# Side-chain requirements for a minibinder against a bacterial DUF3277 family protein

A surface that mixes nonpolar side chains with hydroxyl groups and charges poses a double problem: a binder must cover the former without leaving the latter short of partners. The site on this target, a bacterial DUF3277 family protein, was such a mixture, spread mainly over strands and loops. All structures and effects described here came from calculation, and none was measured in the laboratory.

Target sequence: MGQVKTYNAKEVTIACGSHLVTGLADDSFVSMESGGDGITYKYGCDGEIARAVSPNNTLLIKVTLLQTSDSNSFFQKQHNIDMSPGGDGTFPIMVKDMRGGLLAQADQAWVTKPATRVRGKESNNNEWEIQTGEATMEE

Starting 68-residue minibinder: GPSPEEKERAKQIEALDEFIRDTEKLIKEMEENGDDKADSEDKKRAYRNFRKFPEQMKALRAELRRQQ

The two are predicted to dock like this:
């Protein structure tokens, strides 16, 4: 069963390839949801299906950014590349707590869809959903 | 004392230092485990992707240092 871990946005830092995520909304949380069951099926180079037991832990990571954050442009750009023919908008991701503890890492992550606008009475925020491939959560 | 902007930039540089260090350690561990030469395409891809990460972060850190 997947678990959802949430962190106050001011307690984490997130690196996505060449980009350090900034402008997380002050009253928001970064959530990381584990979704794998530990068993995967892989196609080999010759098309054969192989069953493997591996740490198939994917993460669904949600972040909420202020509308003014430069990270909105980064995530939108990566999503656009990923939607382009032959484009590869994936990026490695690493999430650390404020004291430098590694919380999660994955060599491939991608933006699943355009930002969801969160319209509070006092804030214009964008929620981004980032899916990873195989990931490691550490503490 | 430093301005709020200078404090934030310093925090970002420190975070990048830590990301670079941790990623380089991860790459070393992957090489020690033979992931760069593994039969698994997943392991080889992970190594290839993570190997690029420190250079990307170093470029960002250099840009932030220019703003100081």
């Amino acid at each position: 069963m997947g678990q959802v871990k949430t962190y106050n946005a001011k307690e984490v830092t997130i690196a996505c390839g060449s980009h350090l995520v900034t402008g997380l909304a002050d009253d928001s949380f970064v959530s990381m949801e584990s979704g794998g069951d530990g068993i995967t099926y892989k196609y080999g180079c010759d098309g054969e299906i192989a069953r493997a037991v591996s740490p198939n832990n994917t993460l669904l990571i949600k972040v909420t950014l202020l509308q003014t954050s430069d990270s909105n442009s980064f995530f939108q750009k990566q999503h656009n590349i990923d939607m382009s023919p032959g484009g590869d908008g994936t990026f490695p991701i690493m999430v650390k707590d404020m004291r430098g503890g590694l919380l999660a890492q994955a060599d491939q992550a991608w933006v699943t869809k355009p930002a969801t606008r969160v319209r509070g009475k006092e804030s214009n925020n964008n929620e981004w959903e980032i899916q990873t491939g195989e990931a490691t959560m550490e503490e | 004392g430093p301005s709020p902007e200078e404090k934030e930039r310093a925090k970002q540089i420190e975070a990048l230092d830590e990301f670079i260090r941790d990623t380089e350690k991860l790459i070393k561990e992957m090489e020690e485990n033979g992931d760069d030469k593994a039969d698994s395409e997943d392991k080889k891809r992970a190594y290839r992707n993570f190997r690029k990460f420190p250079e990307q972060m170093k470029a960002l850190r250099a840009e932030l240092r220019r703003q100081q």

The binder's first helix lay across target Thr13, Leu20, Met94 and Lys96, while its second ran from target Asp107 to Ser18. Each mutant was built from, and compared with, the best design at that point, called the current lead. Below, residues belong to the binder unless identified as the target's.

## Arg45His + Met57Arg

In the second helix, Arg45 formed a salt bridge with target Asp107 and a hydrogen bond to target Gln108, while Met57 touched target Ser18. Replacing both was predicted to be severely damaging. No reliable binding geometry emerged, possibly because the shorter, mostly neutral histidine could not sustain the salt bridge, although Arg57 may have contributed.

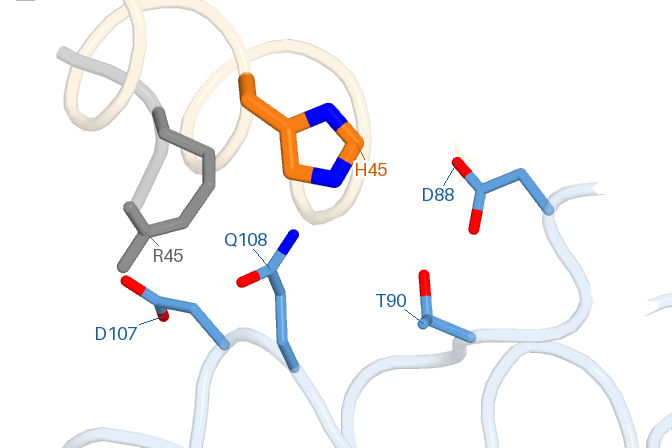
Arg45His near target Asp107 and Gln108, with the old side chain gray, the new one orange and target residues blue. Here and below, any dashes link polar atoms that lie close in one sampled model; the text goes by what most predictions agree on, which may be fewer bonds.

## Phe19His + Ala46Met

Phe19, in the first helix, covered target Thr13, Ile14, Ala15, Leu20, Met94 and Lys96, and Ala46 met target Asp107. This mutant was predicted to be strongly advantageous and became the current lead. His19 kept most of that packing and added a hydrogen bond to target Thr13, while Met46 stayed against target Asp107. A polar ring plausibly suited this partly polar patch, though neither change was tested alone.

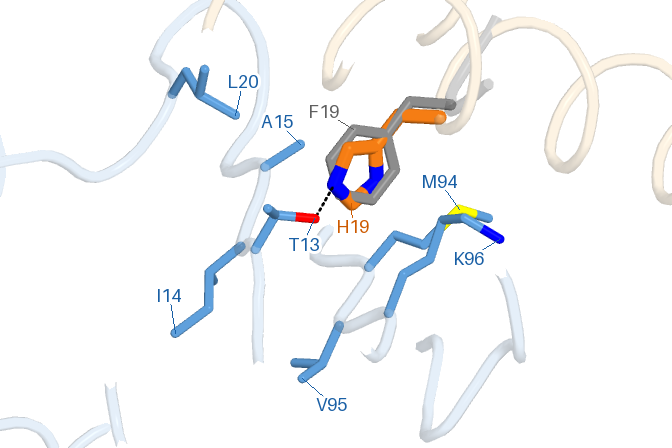
Phe19His among target Thr13, Ala15, Met94 and Lys96.

## Lys11Tyr + Lys25Glu

Neither of these first-helix lysines touched the target consistently. Their joint replacement was predicted to be damaging. Tyr11 reached target Met98 and hydrogen-bonded to the backbone of target Val12, but Leu60 left target His19. That loss, or the charge reversal at position 25, may have outweighed the gains.

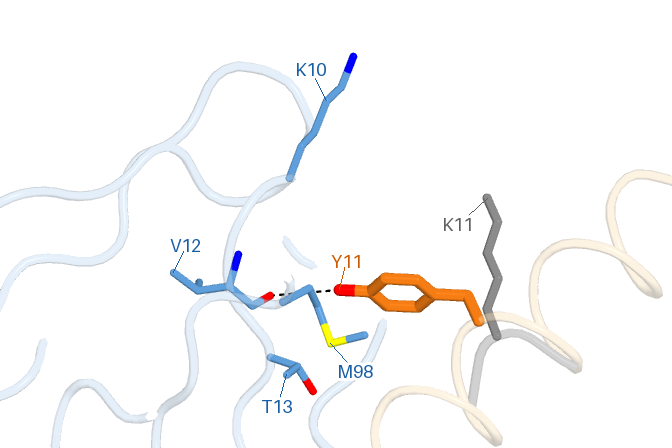
Lys11Tyr beside target Val12 and Met98.

## Leu16Tyr + Glu18Asn + Asp22Leu

Leu16 rested on target Leu20, and Glu18 and Asp22 both met target Lys96, the aspartate through a salt bridge. The prediction for this mutant was highly damaging. It could not be placed with confidence, perhaps because the target lysine lost its acidic partners or because tyrosine crowded position 16.

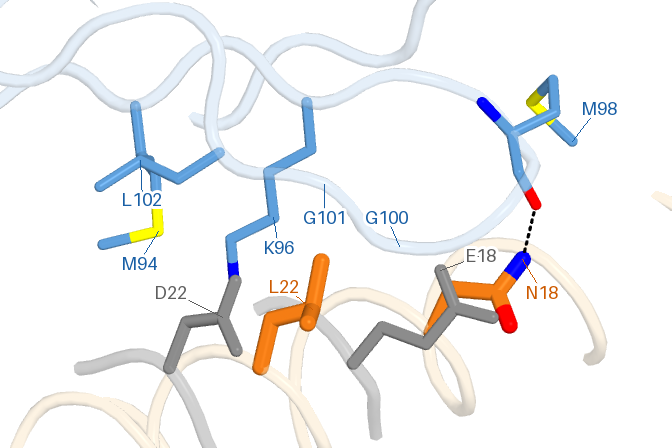
Asp22Leu and Glu18Asn near target Met94 and Lys96.

## Lys11Tyr + Met57Leu

Lys11 lacked a steady partner, and Met57 now only grazed target Ala15 and Gly17. Predicted to be advantageous, both changes were carried forward. Tyr11 settled against target Met98, Leu57 against target Ala15, and Thr23 against target Met94. Added nonpolar contact probably helped, and the result cast suspicion on Lys25Glu in the earlier pairing.

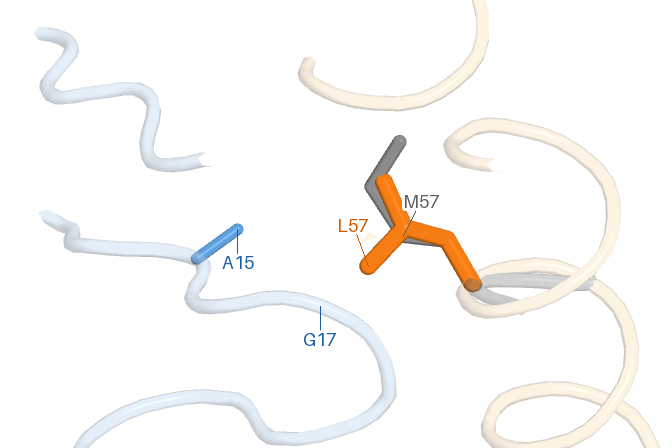
Met57Leu beside target Ala15 and Gly17.

## His19Leu + Glu24Lys

His19 hydrogen-bonded to target Thr13 amid extensive packing, whereas Glu24 made no lasting contact. Together the changes were predicted to be very damaging. Leu19 retained only target Met94 and Lys96, and Leu16 and Asp22 also lost packing. Lacking a polar ring, leucine seemed a poor match for the threonine's strand.

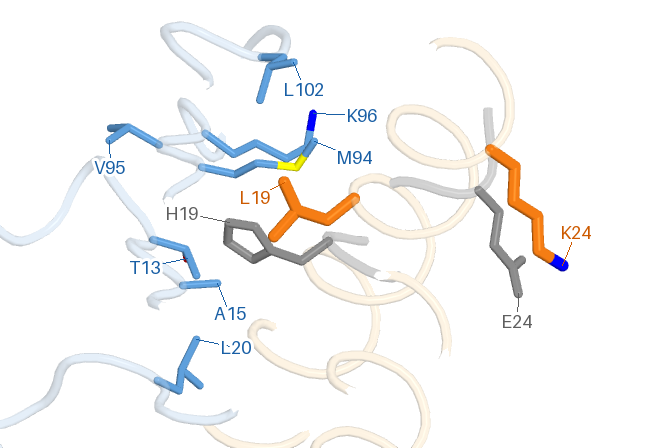
His19Leu and Glu24Lys, with target Thr13, Met94 and Lys96.

## His19Leu + Met46Ala + Pro54Leu

Here the histidine bonded to target Thr13 was replaced along with Met46, which touched target Asp107, and Pro54, which had no steady partner. The combination was predicted to be tolerated, and the current lead stood. Leu19 again lacked the hydrogen bond, but Asn49 gained one to the backbone of target Asp107. The second-helix changes may have offset a cost at position 19.

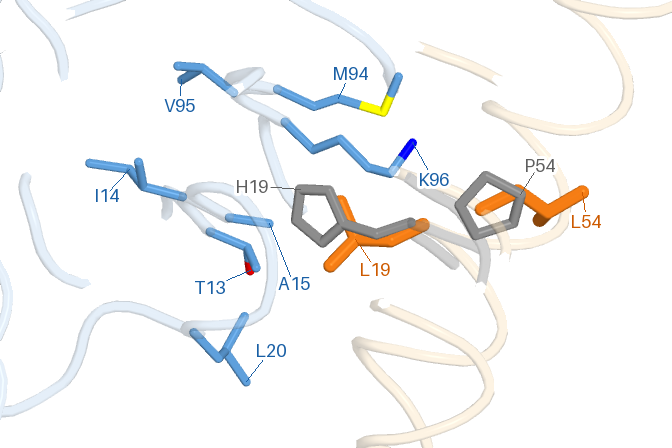
His19Leu and Pro54Leu, with target Thr13, Ala15 and Met94.

## Leu16Phe + Asn49Ser

Leu16 contacted target Leu20, and Asn49 hydrogen-bonded to target Asp107. Calculation marked this pair as severely damaging. No dependable complex was obtained; serine may have been too short to reach the aspartate, or phenylalanine too bulky for its place.

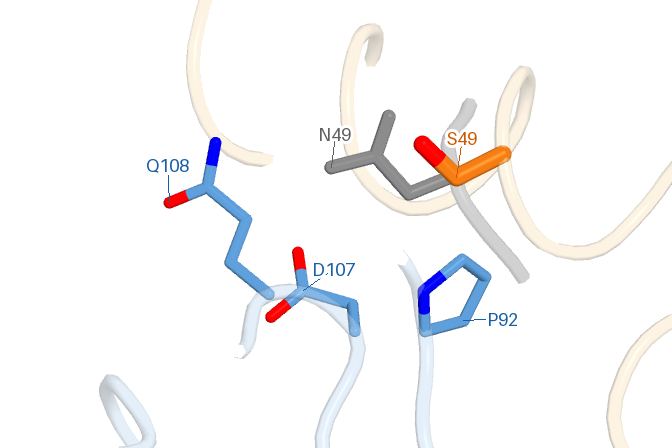
Asn49Ser near target Pro92, Asp107 and Gln108.

## Tyr11Lys + Asn49Leu + Phe50Leu

Tyr11 lay on target Met98, Asn49 bonded to target Asp107, and Phe50 spanned target Gln105 to Asp107. The mutant was predicted to be strongly damaging. Its placement was uncertain. Leucine's side chain cannot form asparagine's hydrogen bond, which offered one explanation, but aromatic packing was removed at the same time.

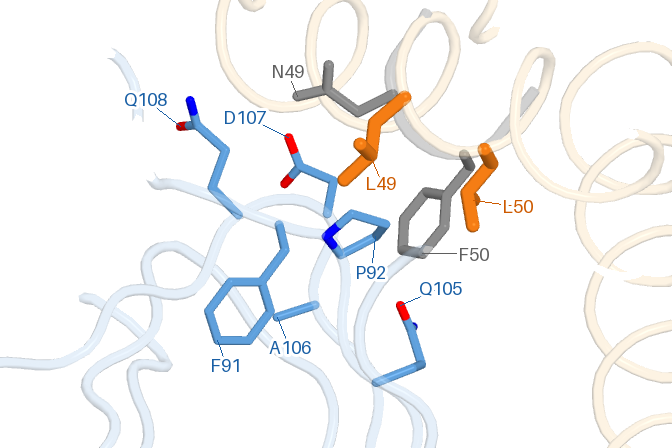
Asn49Leu and Phe50Leu, overlaid on the earlier design's pose, near target Gln105, Ala106 and Asp107.

## Lys7Leu + His19Leu

Lys7 had no regular target partner, while His19 held target Thr13. Leucine at both positions was predicted to be highly damaging. Leu19 touched only target Met94 and Lys96, and Leu16 parted from target Leu20. The recurring pattern suggested that losing histidine was the main cost.

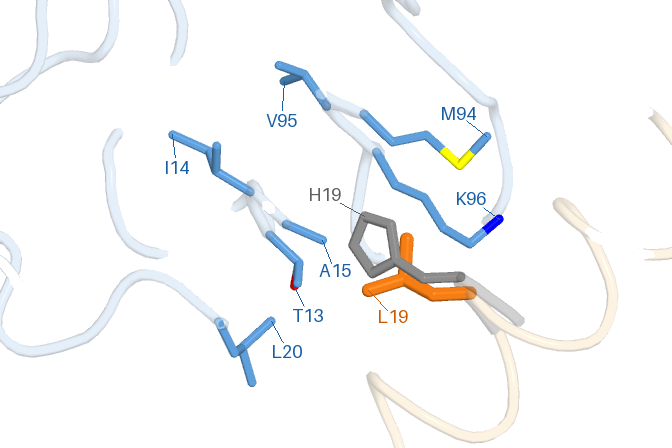
His19Leu among target Thr13, Leu20, Met94 and Lys96.

## Gln12Ala + Leu60Ile

Gln12 and Leu60, on different helices, both touched target Leu20, and Leu60 also met target His19. These changes were predicted to be very damaging. Ala12 scarcely reached target Leu20, and Ile60 shifted to target Ser18 and His19. Uncovering the target leucine was a likely cause.

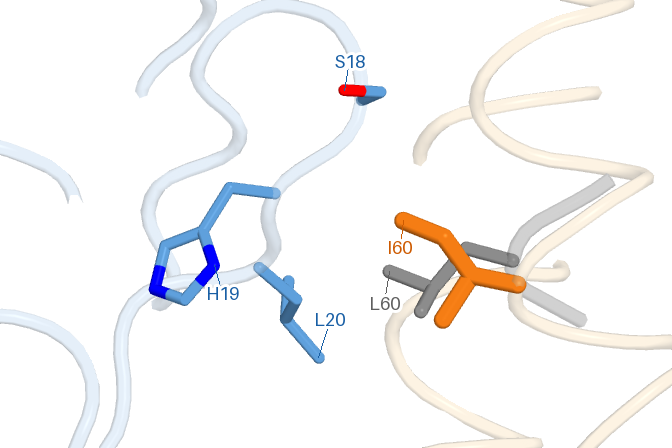
Leu60Ile beside target Ser18, His19 and Leu20.

## Glu24Lys + Met46Ala + Pro54Leu

Of these residues, only Met46 had a steady partner, target Asp107. The mutant was predicted to be advantageous and took over as the current lead. Ala46 kept that contact and Asn49 regained its bond to the aspartate's backbone, although Thr23 and Leu57 lost their packing. Alanine probably made room, since that bond had vanished when methionine arrived. Lys24 and Leu54 made no steady contacts, but removing proline may have stabilized the second helix.

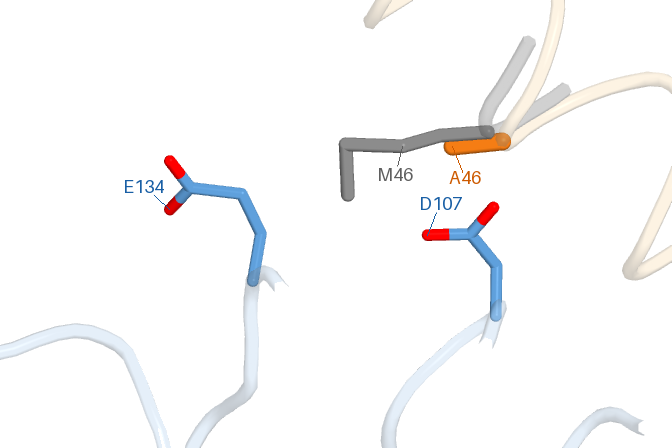
Met46Ala near target Asp107 and Glu134.

## Glu18Lys + Leu26Phe + Arg45Lys

Glu18 lay against target Lys96, Leu26 against target Gln105, and Arg45 bridged target Asp107 and Gln108. The predicted effect was severely damaging. Without a trustworthy structure the cause stayed open, with charge repulsion at position 18, crowding at 26 and loss of arginine's hydrogen bonding all plausible.

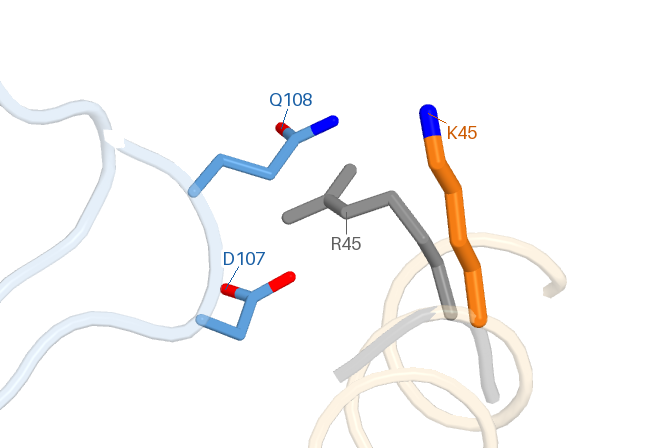
Arg45Lys, overlaid on the earlier design's pose, beside target Asp107 and Gln108.

## Glu18Arg + Phe53Tyr

Glu18 adjoined target Lys96, and Phe53 covered target Ala15, Gly17, Pro92 and Met94. Changing both was predicted to be strongly damaging. The new residues kept those contacts and Tyr53 added a hydrogen bond to the backbone of target Ala15, yet binder Ala15 and Leu16 lost packing. Placing a positive charge beside lysine, or burying a hydroxyl, may have cost more than the bond returned.

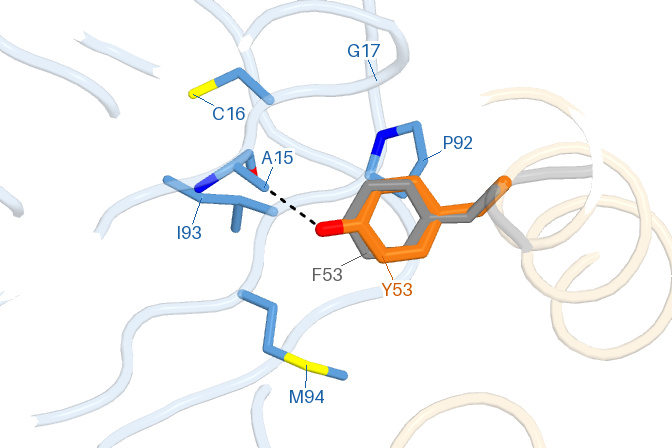
Phe53Tyr among target Ala15, Gly17, Pro92 and Met94.

## Glu14Ser + Glu18Tyr + Leu26Met

Along the first helix, the original residues touched target Met98, Lys96 and Gln105, respectively. Their replacement was predicted to be highly damaging. No convincing arrangement was found, perhaps because less negative charge remained near target Lys96, though the individual effects could not be separated.

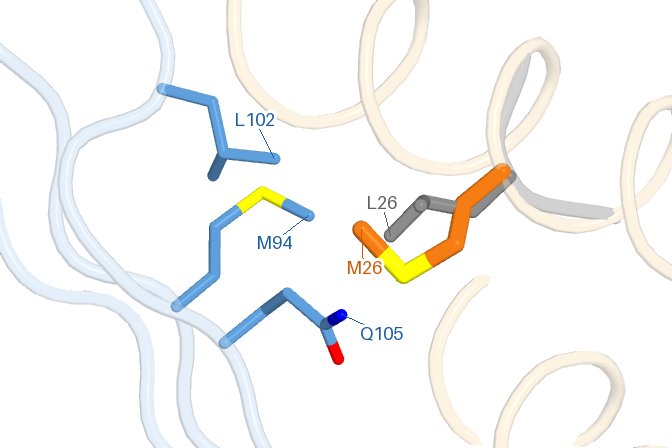
Leu26Met, overlaid on the earlier design's pose, near target Met94, Leu102 and Gln105.

## Ala15Val + Leu60Phe

Binder Ala15 touched target Thr13 and Met98, and Leu60 touched target His19. The larger side chains were predicted to be tolerated but were not retained. Both reached target Leu20, while binder His19 lost packing against target Thr13 and Asn49 lost its backbone hydrogen bond. Gains and losses apparently balanced.

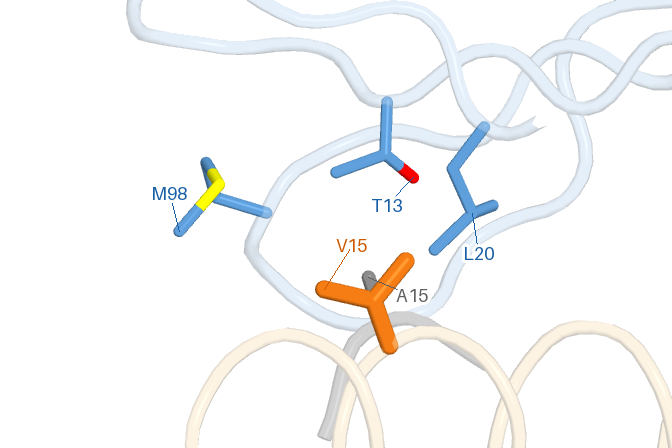
Ala15Val among target Thr13, Leu20 and Met98.

## Phe50Ile + Phe53Asn

Phe50 lay along target Gln105 to Asp107, and Phe53 occupied the patch around target Pro92 and Met94. Exchanging both rings was predicted to be very damaging. Ile50 reached only target Asp107, while Asn53 touched target Pro92 and bonded to the backbone of target Gly17. The smaller residues probably buried too little nonpolar surface.

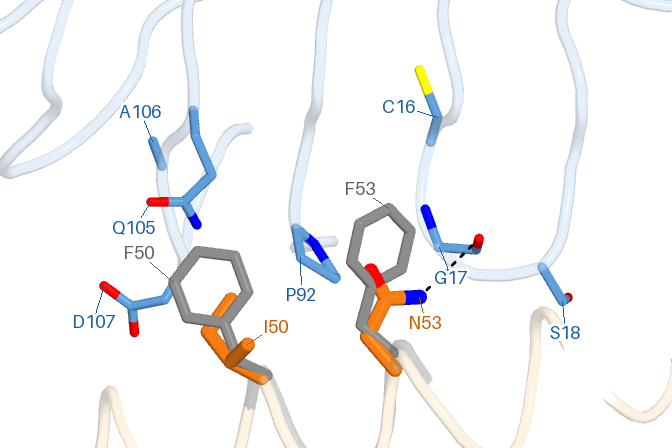
Phe53Asn and Phe50Ile near target Gly17, Pro92 and Asp107.

## Leu26Glu + Asn49Ser

Leu26 leaned on target Gln105, and Asn49 bonded to both the backbone and side chain of target Asp107. This mutant was predicted to be severely damaging. It had no well-defined position on the target, possibly because serine could not reproduce those bonds or because glutamate put charge where leucine had packed.

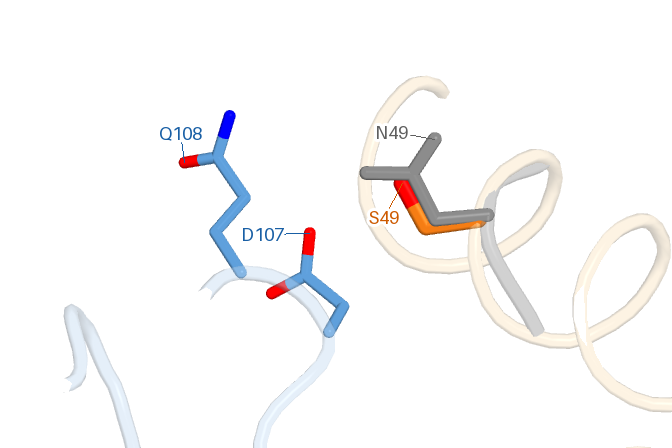
Asn49Ser, overlaid on the earlier design's pose, beside target Asp107 and Gln108.

## Lys11Tyr + Phe19His + Glu24Lys + Pro54Leu + Met57Leu

The best design carried these changes, with position 46 restored to alanine. Its interface was modelled confidently, and the set was predicted to be strongly advantageous relative to the start.

Final sequence: GPSPEEKERAYQIEALDEHIRDTKKLIKEMEENGDDKADSEDKKRAYRNFRKFLEQLKALRAELRRQQ

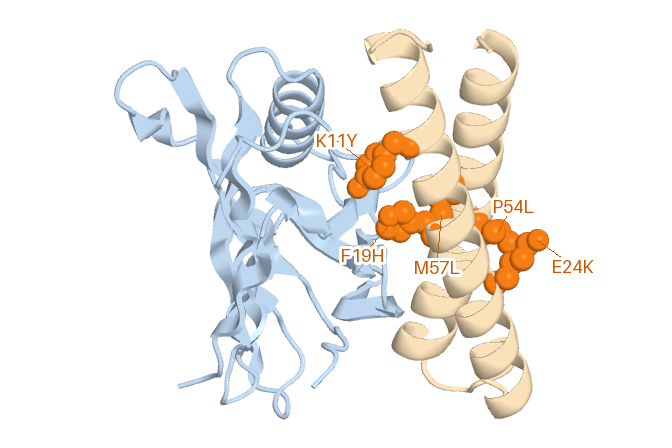
The final complex, with the target pale blue, the binder pale orange and side chains that differ from the start as orange spheres.

On the first helix, the predictions favored histidine at position 19, packing across the strands while hydrogen-bonding to target Thr13. They also favored keeping acids at positions 18 and 22 beside target Lys96, Leu26 against target Gln105, and Gln12 and Leu16 over target Leu20. On the second helix, they favored Arg45 and Asn49 as polar partners for target Asp107, probably a small residue at 46, phenylalanines at 50 and 53 for broad packing, and leucine or phenylalanine at 60.

The predictions argued against leucine at 19, positive charge at 18, larger rings at 16, smaller replacements for the second-helix phenylalanines, and disturbing the polar partners of target Asp107. Because every mutant combined changes, these preferences remained inferences. Across the series, a new hydrogen bond was not sufficient in itself, and appeared to help when the surrounding packing and charge pairing were largely preserved.